# Side-chain recognition between a minibinder and ComFB

A lone tyrosine sits among the acidic side chains of a largely helical site on ComFB, a late competence development protein from Acaryochloridaceae. An 89-residue minibinder faces this target mainly through its third and fourth helices.

Target sequence: MVPSYDIANSYKNIMEILVDEEIDQQTCAWSLEEAQRINRIEVAAHALNHLPPLYASSQEGVALQYERAQREHQGDITTAVTDALTAVKRIPWKGSTPFDVR

Starting binder sequence: SEDKERVEELLEELEELDEDAYEKMERLIEVMKRAADRSKNEHNARDTRRRLRRYRRRLRESEGRPSPKFMGFLHRRVRNLFEFFKKNQ

A model of the two together, with the target as the first chain:
């Protein structure tokens, strides 16, 4: 019996964990309505496409690469998620522009 | 609540990773899931359940023999999630 199922299940991109947690951190104060207006998968995909992948295939690898990524990439992760939320949110900027005239 | 007090106790017990750490982590995740199921904040509950599923999957991939470093990683992630859950409840 083969305990491993396929290659896709054998590798973990550690950035997915970090991005998932960062999205929660940046959206925790949002109302349910605000949170429902964004596609969380689209936000994660946008952020991940702007970050280096960090794959791990073992327990020790997951822990090690997570700590490494926090030490070396947390600033980039924070920025990538902020940019992704802005890009996916798509709420027109009205408060400070002349085009918000009646 | 009773579930949140149980979570606090298990988080403290897991600060010293012993032979029962795997079982304690499984119990911790289950008690947190119960707490999330009782939450009236649907947004917070949904996010908490999603992260718990991810951490439980990672735990179970260790097949009962997690390394101490991996258990420390999971412990920190679940503690972070619990603090987040309490803050947004």
């Amino acid at each position: 019996m083969v305990p491993s199922y396929d290659i896709a299940n054998s590798y973990k991109n550690i950035m997915e964990i970090l991005v998932d947690e960062e999205i929660d951190q940046q959206t925790c104060a949002w109302s349910l309505e605000e949170a429902q207006r964004i596609n969380r998968i689209e936000v994660a995909a946008h952020a991940l496409n702007h970050l280096p992948p960090l794959y791990a295939s073992s327990q020790e690898g997951v822990a090690l690469q997570y700590e490494r990524a926090q030490r070396e990439h947390q600033g980039d992760i924070t920025t990538a998620v902020t940019d992704a939320l802005t890009a996916v949110k798509r709420i027109p900027w009205k408060g400070s522009t002349p085009f918000d005239v009646r | 609540s009773e579930d949140k007090e149980r979570v606090e106790e298990l988080l403290e017990e897991l600060e010293e990773l012993d032979e029962d750490a795997y079982e304690k982590m499984e119990r911790l995740i289950e008690v947190m899931k119960r707490a999330a199921d009782r939450s009236k904040n649907e947004h917070n509950a949904r996010d908490t359940r999603r992260r718990l599923r991810r951490y439980r999957r990672r735990l179970r991939e260790s097949e009962g023999r997690p390394s101490p470093k991996f258990m420390g990683f999971l412990h920190r992630r679940v503690r972070n999630l619990f603090e987040f859950f309490k803050k947004n409840q």

Every structure and binding outcome here is predicted, and none is measured. Each variant is made from the baseline, the best design so far, and is compared with it.

## Lysine 69 to isoleucine

Binder Lys69, on helix 4, rests against target Ala63. With isoleucine in its place, the predicted grip on the target loosens. The variant cannot be placed reliably on ComFB, so its contacts offer no explanation.

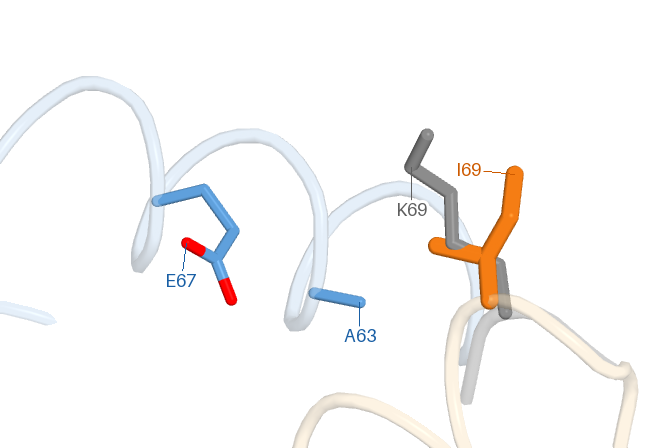
Lysine 69 to isoleucine near target Ala63 and Glu67, with the old side chain in gray, the new one in orange and target residues in blue. These views use one predicted model apiece and draw its polar contacts as dashes; the description keeps to bonds found in a majority of the models.

## Arginine 51 to glutamate

Binder Arg51, on helix 3, forms salt bridges with target Glu21 and Asp24. Introduced here, glutamate gives a modelled affinity that is compromised. No dependable binding geometry emerges, probably because a negative charge now faces the target's carboxylates.

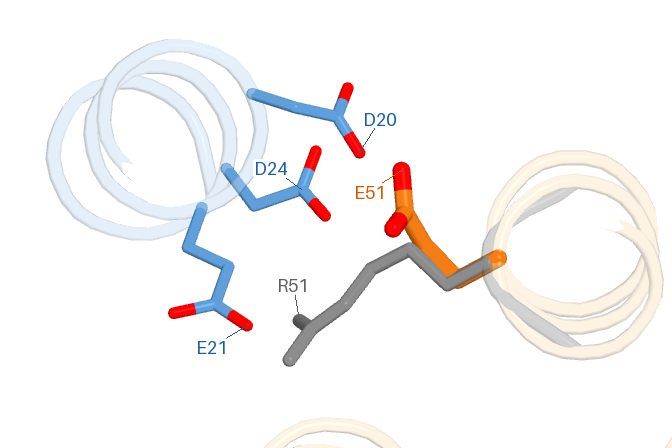
Arginine 51 to glutamate, superimposed on the baseline pose, near target Asp20, Glu21 and Asp24.

## Histidine 43 to asparagine

Binder His43, on helix 3, lies against target Leu32 and Ala35. In silico, the asparagine variant's affinity declines relative to the baseline. Its placement is uncertain, but a small polar amide plausibly covers these nonpolar residues less well than a ring.

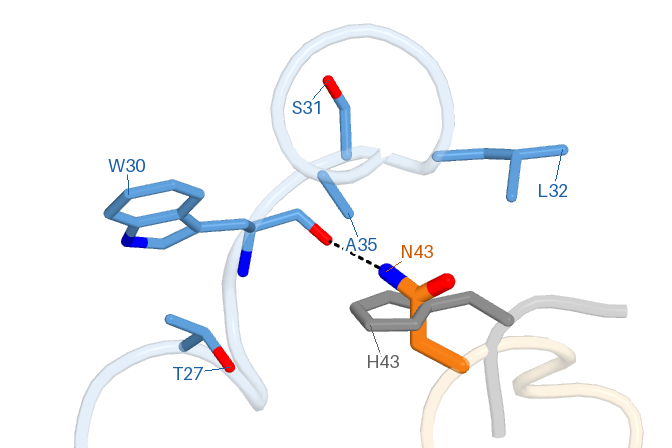
Histidine 43 to asparagine near target Trp30, Leu32 and Ala35.

## Aspartate 47 to lysine and arginine 50 to tryptophan

On binder helix 3, Asp47 sits near the like charge of target Asp24, while Arg50 bridges to target Asp20 and Asp24 and leans on target Arg40. If tested, this variant is expected to come out behind the baseline. Its contacts cannot be assigned with confidence. Losing the arginine's salt bridges may outweigh any relief of repulsion, though the substitutions are not separated.

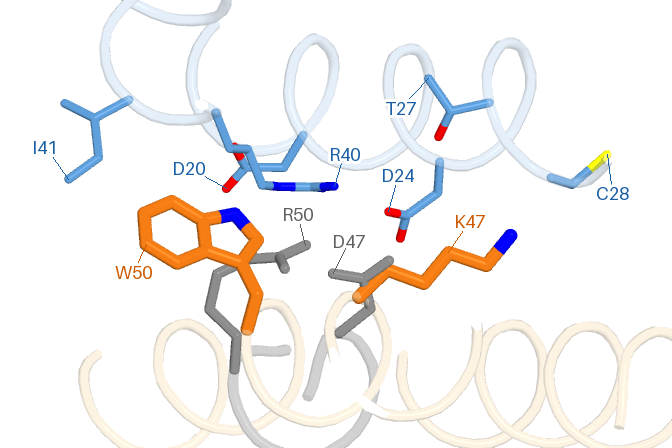
Aspartate 47 to lysine and arginine 50 to tryptophan near target Asp20, Asp24 and Arg40.

## Arginine 65 to glycine and arginine 77 to glutamine

Binder Arg65, in a loop, only grazes target Gln59. Binder Arg77, on helix 4, lies against target Glu21 and Tyr66, with a salt bridge to the former and a hydrogen bond to the latter. The pair's predicted status is improved affinity, and it becomes the baseline.

Gly65 has no lasting target contact, while Gln77 hydrogen bonds to both of the arginine's partners and still rests on the tyrosine. Target Glu21 gains a salt bridge with binder Arg54 and loses its hydrogen bond to binder Tyr55. Binder Ser62 also gains a hydrogen bond to target Gln59. A shorter, neutral side chain may ease the crowding of arginines around Glu21, but this variant alone cannot apportion the credit.

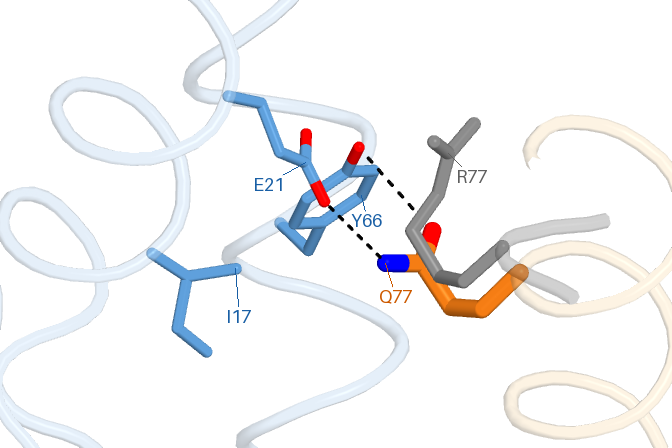
Arginine 77 to glutamine near target Ile17, Glu21 and Tyr66.

## Lysine 69 to arginine and phenylalanine 84 to isoleucine

On helix 4 of the new baseline, Lys69 touches target Glu60, and Phe84 covers target Asp24, Gln25 and Cys28. Together, the substitutions are predicted to weaken the interaction.

Arg69 adds a salt bridge to Glu60 and reaches target Ala63 and Leu64. Ile84 loses touch with Asp24, and binder His43 moves its hydrogen bond from the backbone of target Trp30 to that of Thr27. The missing aromatic ring may cost more than the salt bridge returns, although either substitution could be responsible.

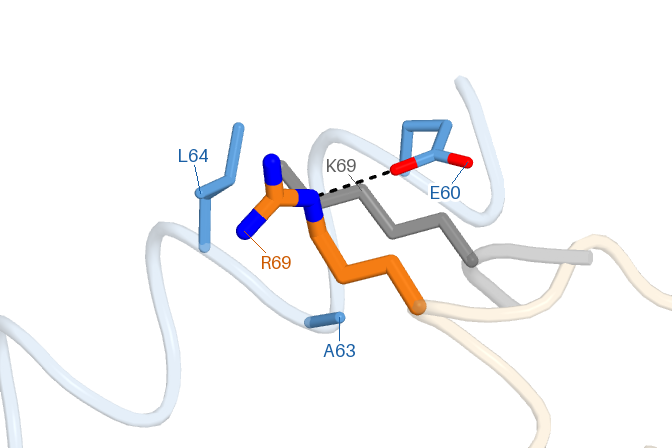
Lysine 69 to arginine near target Glu60, Ala63 and Leu64.

## Arginine 50 to serine

Binder Arg50 pairs with target Asp20 and Asp24, despite the nearby positive charge of target Arg40. The serine variant's computed grip loosens sharply, and no well-defined complex results. Serine is short and uncharged, so the salt bridges it gives up appear to matter much more than the repulsion it removes.

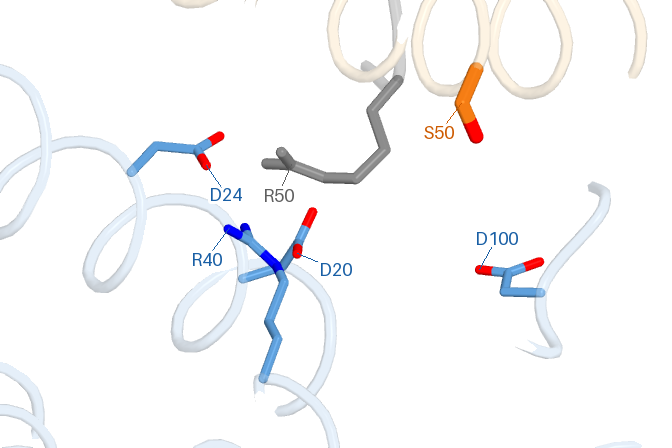
Arginine 50 to serine near target Asp20, Asp24 and Arg40.

## Phenylalanine 84 to lysine

The ring of binder Phe84 lies across target Asp24, Gln25 and Cys28. Lysine here gives a predicted affinity that is severely compromised, with no trustworthy pose. Even beside an aspartate, a flexible charged chain seems a poor replacement for a broad nonpolar face.

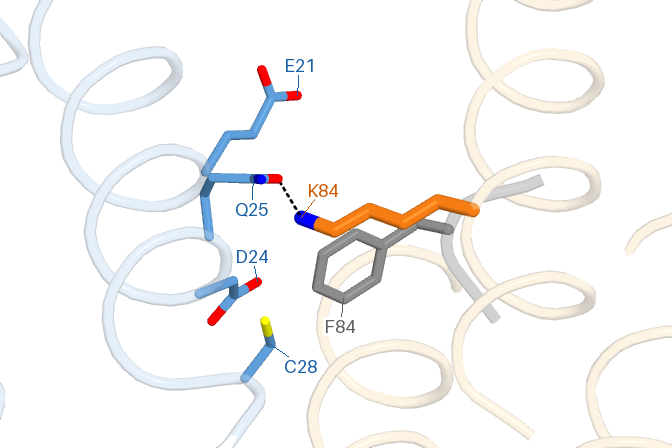
Phenylalanine 84 to lysine near target Asp24, Gln25 and Cys28.

## Lysine 69 to isoleucine, alongside Gly65 and Gln77

Binder Lys69 now rests on target Glu60, whereas in the starting design it meets Ala63. In silico, the isoleucine variant's affinity improves over the baseline, and the substitution is carried forward.

Ile69 touches the same glutamate, so the contacts do not explain the gain. The identical substitution is unfavorable in the starting design, which shows how an outcome can depend on the rest of the binder.

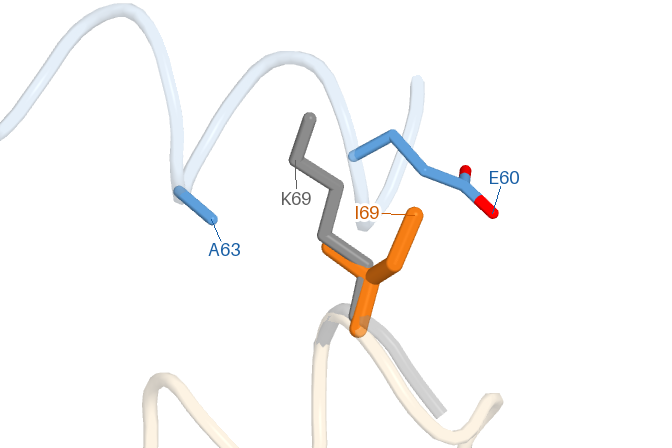
Lysine 69 to isoleucine near target Glu60 and Ala63.

## Phenylalanine 84 to methionine

Binder Phe84 still covers target Asp24, Gln25 and Cys28. The methionine variant is expected to fall behind the baseline. It reaches the same residues, which suggests that the flat, rigid shape of the ring contributes something beyond nonpolar contact.

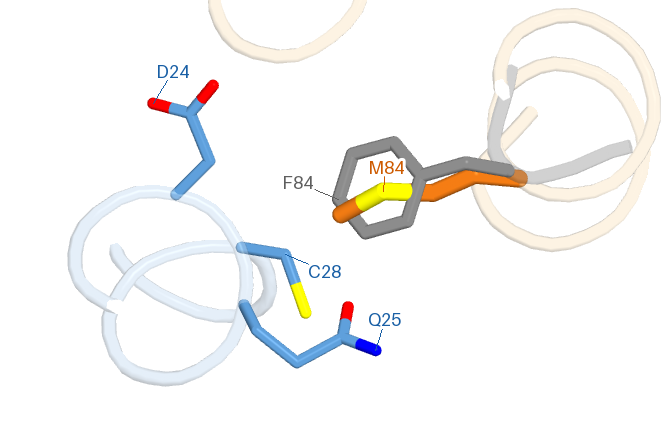
Phenylalanine 84 to methionine near target Asp24, Gln25 and Cys28.

## Glutamate 63 to isoleucine

Binder Glu63, in a loop, makes only glancing contact with target Met1. With isoleucine, predicted affinity is diminished versus the baseline. Ile63 finds no stable partner on the target, and the contacts leave the loss unexplained.

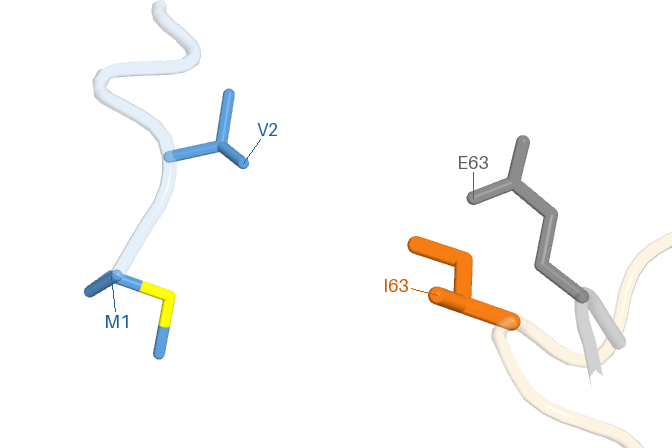
Glutamate 63 to isoleucine near target Met1 and Val2.

## Histidine 43 to tyrosine

In this baseline, binder His43 nestles among target Thr27, Cys28, Trp30, Leu32 and Ala35, and hydrogen bonds to the Trp30 backbone. Tyrosine greatly weakens the modelled interaction. The variant has no convincing placement, perhaps because the larger ring neither fits the niche nor reproduces the hydrogen bond.

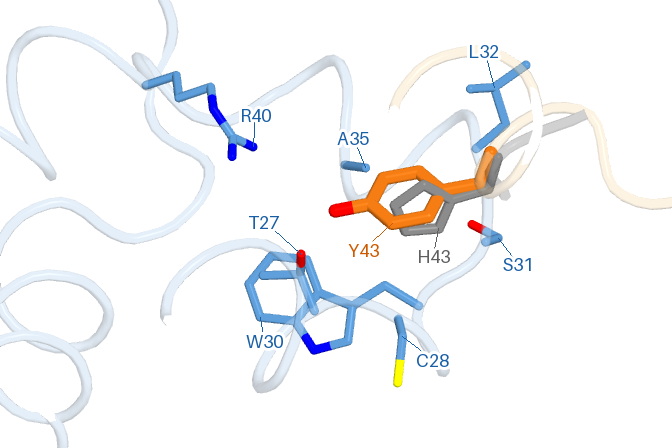
Histidine 43 to tyrosine, superimposed on the baseline pose, near target Thr27, Cys28, Trp30, Leu32 and Ala35.

## Glutamine 77 to arginine

Binder Gln77 hydrogen bonds to target Glu21 and Tyr66 and lies against the tyrosine. When the original arginine returns, the predicted grip loosens drastically, and the binding geometry becomes uncertain.

Because binder Gly65 and Ile69 stay in place, this reversal isolates the value of glutamine in the present baseline. Arginine may bring too much bulk or charge to a region that binder Arg51 and Arg54 already serve.

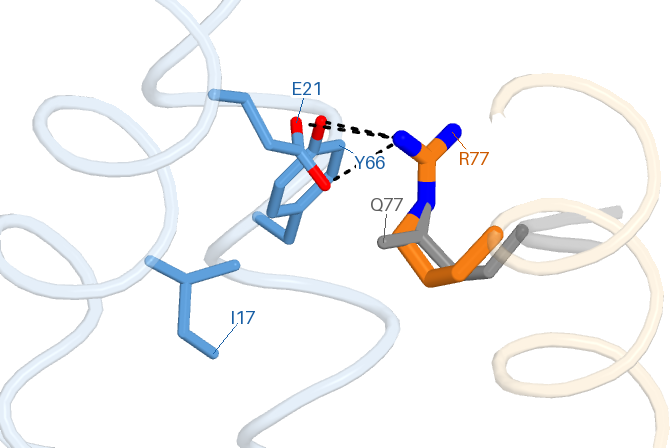
Glutamine 77 to arginine near target Ile17, Glu21 and Tyr66.

## Arginine 58 to tryptophan

Binder Arg58, on helix 3, lies near target Lys12 in the starting design but holds no persistent contact in the baseline. Introduced here, tryptophan gives a computed affinity that is greatly improved, and it joins the baseline.

Trp58 settles against target Lys12 and Ile17, while binder Gln77 gives up its hydrogen bond to target Glu21. The indole probably covers the isoleucine and the hydrocarbon stem of the lysine without the repulsion an arginine would meet.

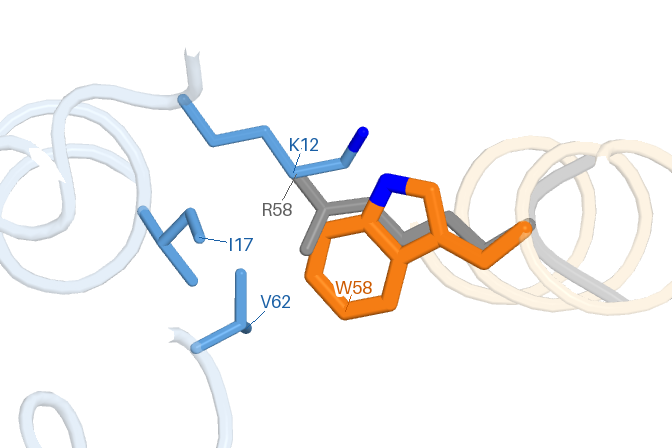
Arginine 58 to tryptophan near target Lys12, Ile17 and Val62.

## Arginine 51 to histidine and arginine 54 to tyrosine

On binder helix 3, Arg51 touches target Glu21 and pairs with Asp24, while Arg54 bridges to target Asp20 and Glu21. If tested, the variant is predicted to come out far behind the baseline. It yields no reliable pose. Removing positive charge opposite this acidic patch is the likely cause, with each substitution's share unknown.

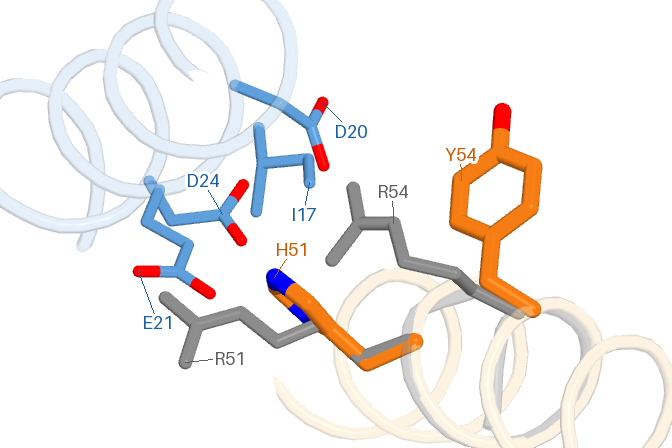
Arginine 51 to histidine and arginine 54 to tyrosine, superimposed on the baseline pose, near target Asp20, Glu21 and Asp24.

## Arginine 54 to tryptophan and isoleucine 69 to valine

Binder Arg54 pairs with target Asp20 and Glu21, and binder Ile69 rests on target Glu60. For this variant, modelled affinity is greatly diminished versus the baseline.

Trp54 touches Asp20 but cannot form salt bridges, Val69 keeps the Glu60 contact, and binder Trp58 parts from target Lys12. The lost charge pairing is the more apparent explanation, though a cost from valine cannot be excluded.

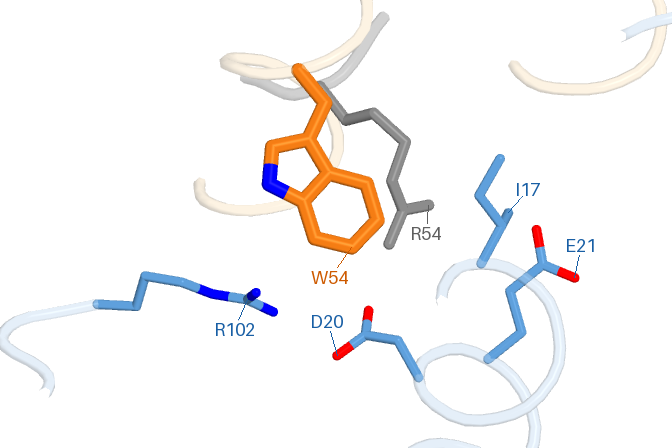
Arginine 54 to tryptophan near target Ile17, Asp20 and Glu21.

## Arginine 50 to glutamate and asparagine 88 to valine

Binder Arg50 bridges to target Asp20 and Asp24, and binder Asn88, on helix 4, touches target Cys28. These substitutions are predicted to weaken the interaction severely.

The binder shifts, leaving Glu50 just brushing target Ile41 and Val88 just brushing target Leu32. Binder Asp47 gains a salt bridge to target Arg40, but binder His43 pulls away from target Thr27 and Cys28. Repulsion between Glu50 and the target's aspartates could drive the movement, although neither substitution is examined alone.

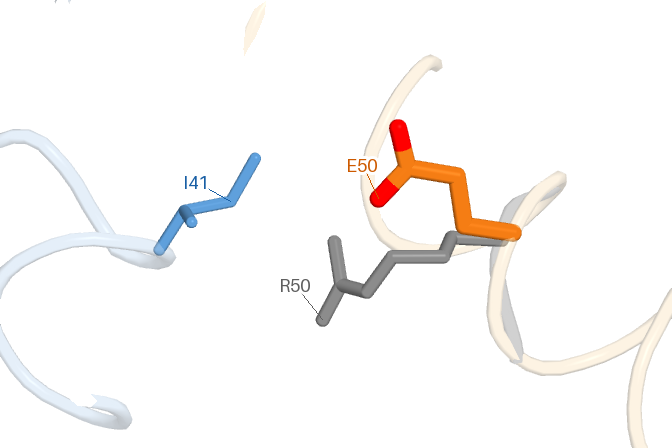
Arginine 50 to glutamate near target Ile41, with the baseline binder superimposed on the variant's pose.

## Tryptophan 58 to tyrosine

Binder Trp58 lies against target Lys12 and Ile17. The tyrosine variant's predicted grip neither tightens nor loosens appreciably, and the baseline keeps tryptophan. Tyr58 meets the same residues, suggesting that either aromatic side chain supplies enough surface.

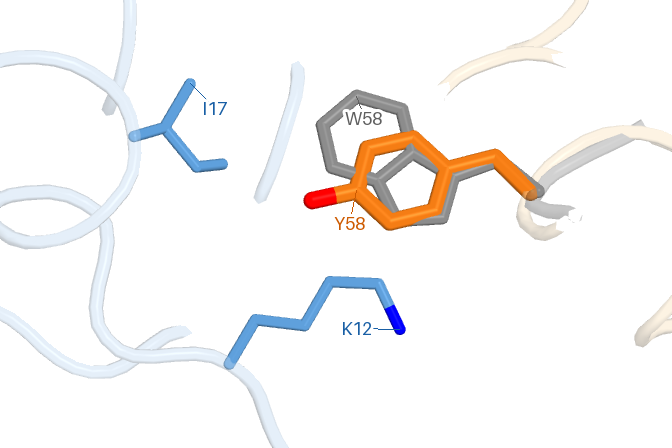
Tryptophan 58 to tyrosine near target Lys12 and Ile17.

## Histidine 43 to valine and phenylalanine 70 to histidine

Binder His43 occupies its niche beside the backbone of target Trp30, and binder Phe70, on helix 4, contacts target Gln59 and Val62. Introduced together, the substitutions give a predicted affinity that is compromised.

Val43 retains only target Leu32 and lacks the backbone hydrogen bond, while His70 retains only Gln59. Binder Arg46 also leaves Leu32 and approaches the like charge of target Arg40. Thinner packing at either substituted position could account for the decline.

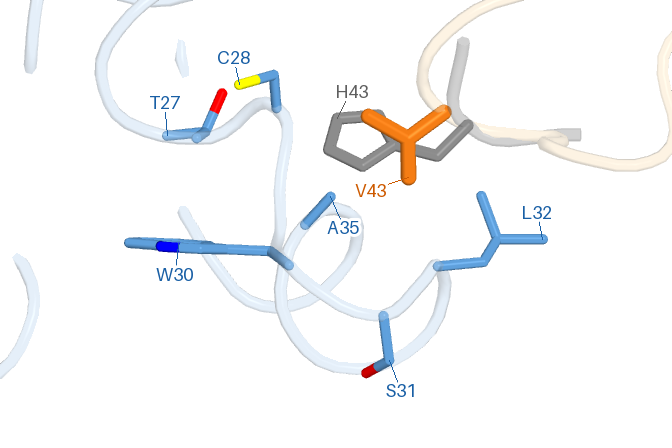
Histidine 43 to valine near target Thr27, Trp30, Leu32 and Ala35.

## The resulting design

The best design overall combines arginine 58 to tryptophan, arginine 65 to glycine, lysine 69 to isoleucine and arginine 77 to glutamine. It is predicted to bind far better than the starting design, and its interface is modelled with confidence.

Final binder sequence: SEDKERVEELLEELEELDEDAYEKMERLIEVMKRAADRSKNEHNARDTRRRLRRYRRWLRESEGGPSPIFMGFLHRQVRNLFEFFKKNQ

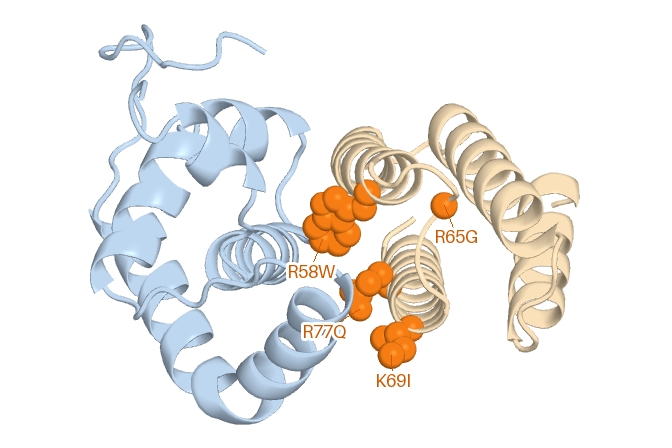
The whole final complex, with the target in pale blue, the binder in pale orange and the side chains that differ from the start as orange spheres.

## What ComFB asks of a binder

The predictions favor arginines at binder positions 50, 51 and 54, facing the acidic patch of target Asp20, Glu21 and Asp24. Every variant that removes one fares worse, although position 54 is changed only together with other positions. Positive charge is not favored everywhere: at binder position 77, beside target Tyr66, neutral glutamine is strongly preferred to arginine.

Around this charged center, the models favor rings matched to their surroundings. Binder position 58 takes tryptophan or tyrosine against target Lys12 and Ile17, position 84 takes phenylalanine over target Asp24, Gln25 and Cys28, and position 43 takes histidine beside the backbone of target Trp30. Binder Phe70 and Phe73 cover the target helix bearing Val62 and Tyr66, though their individual contributions are untested. Isoleucine is favored at binder position 69, but only in the background carrying Gly65 and Gln77.

The predictions argue against acidic or neutral replacements for the central arginines, against larger or smaller substitutes for binder His43, and against flexible chains in place of binder Phe84. They also show that a new salt bridge need not improve a design when packing is lost elsewhere.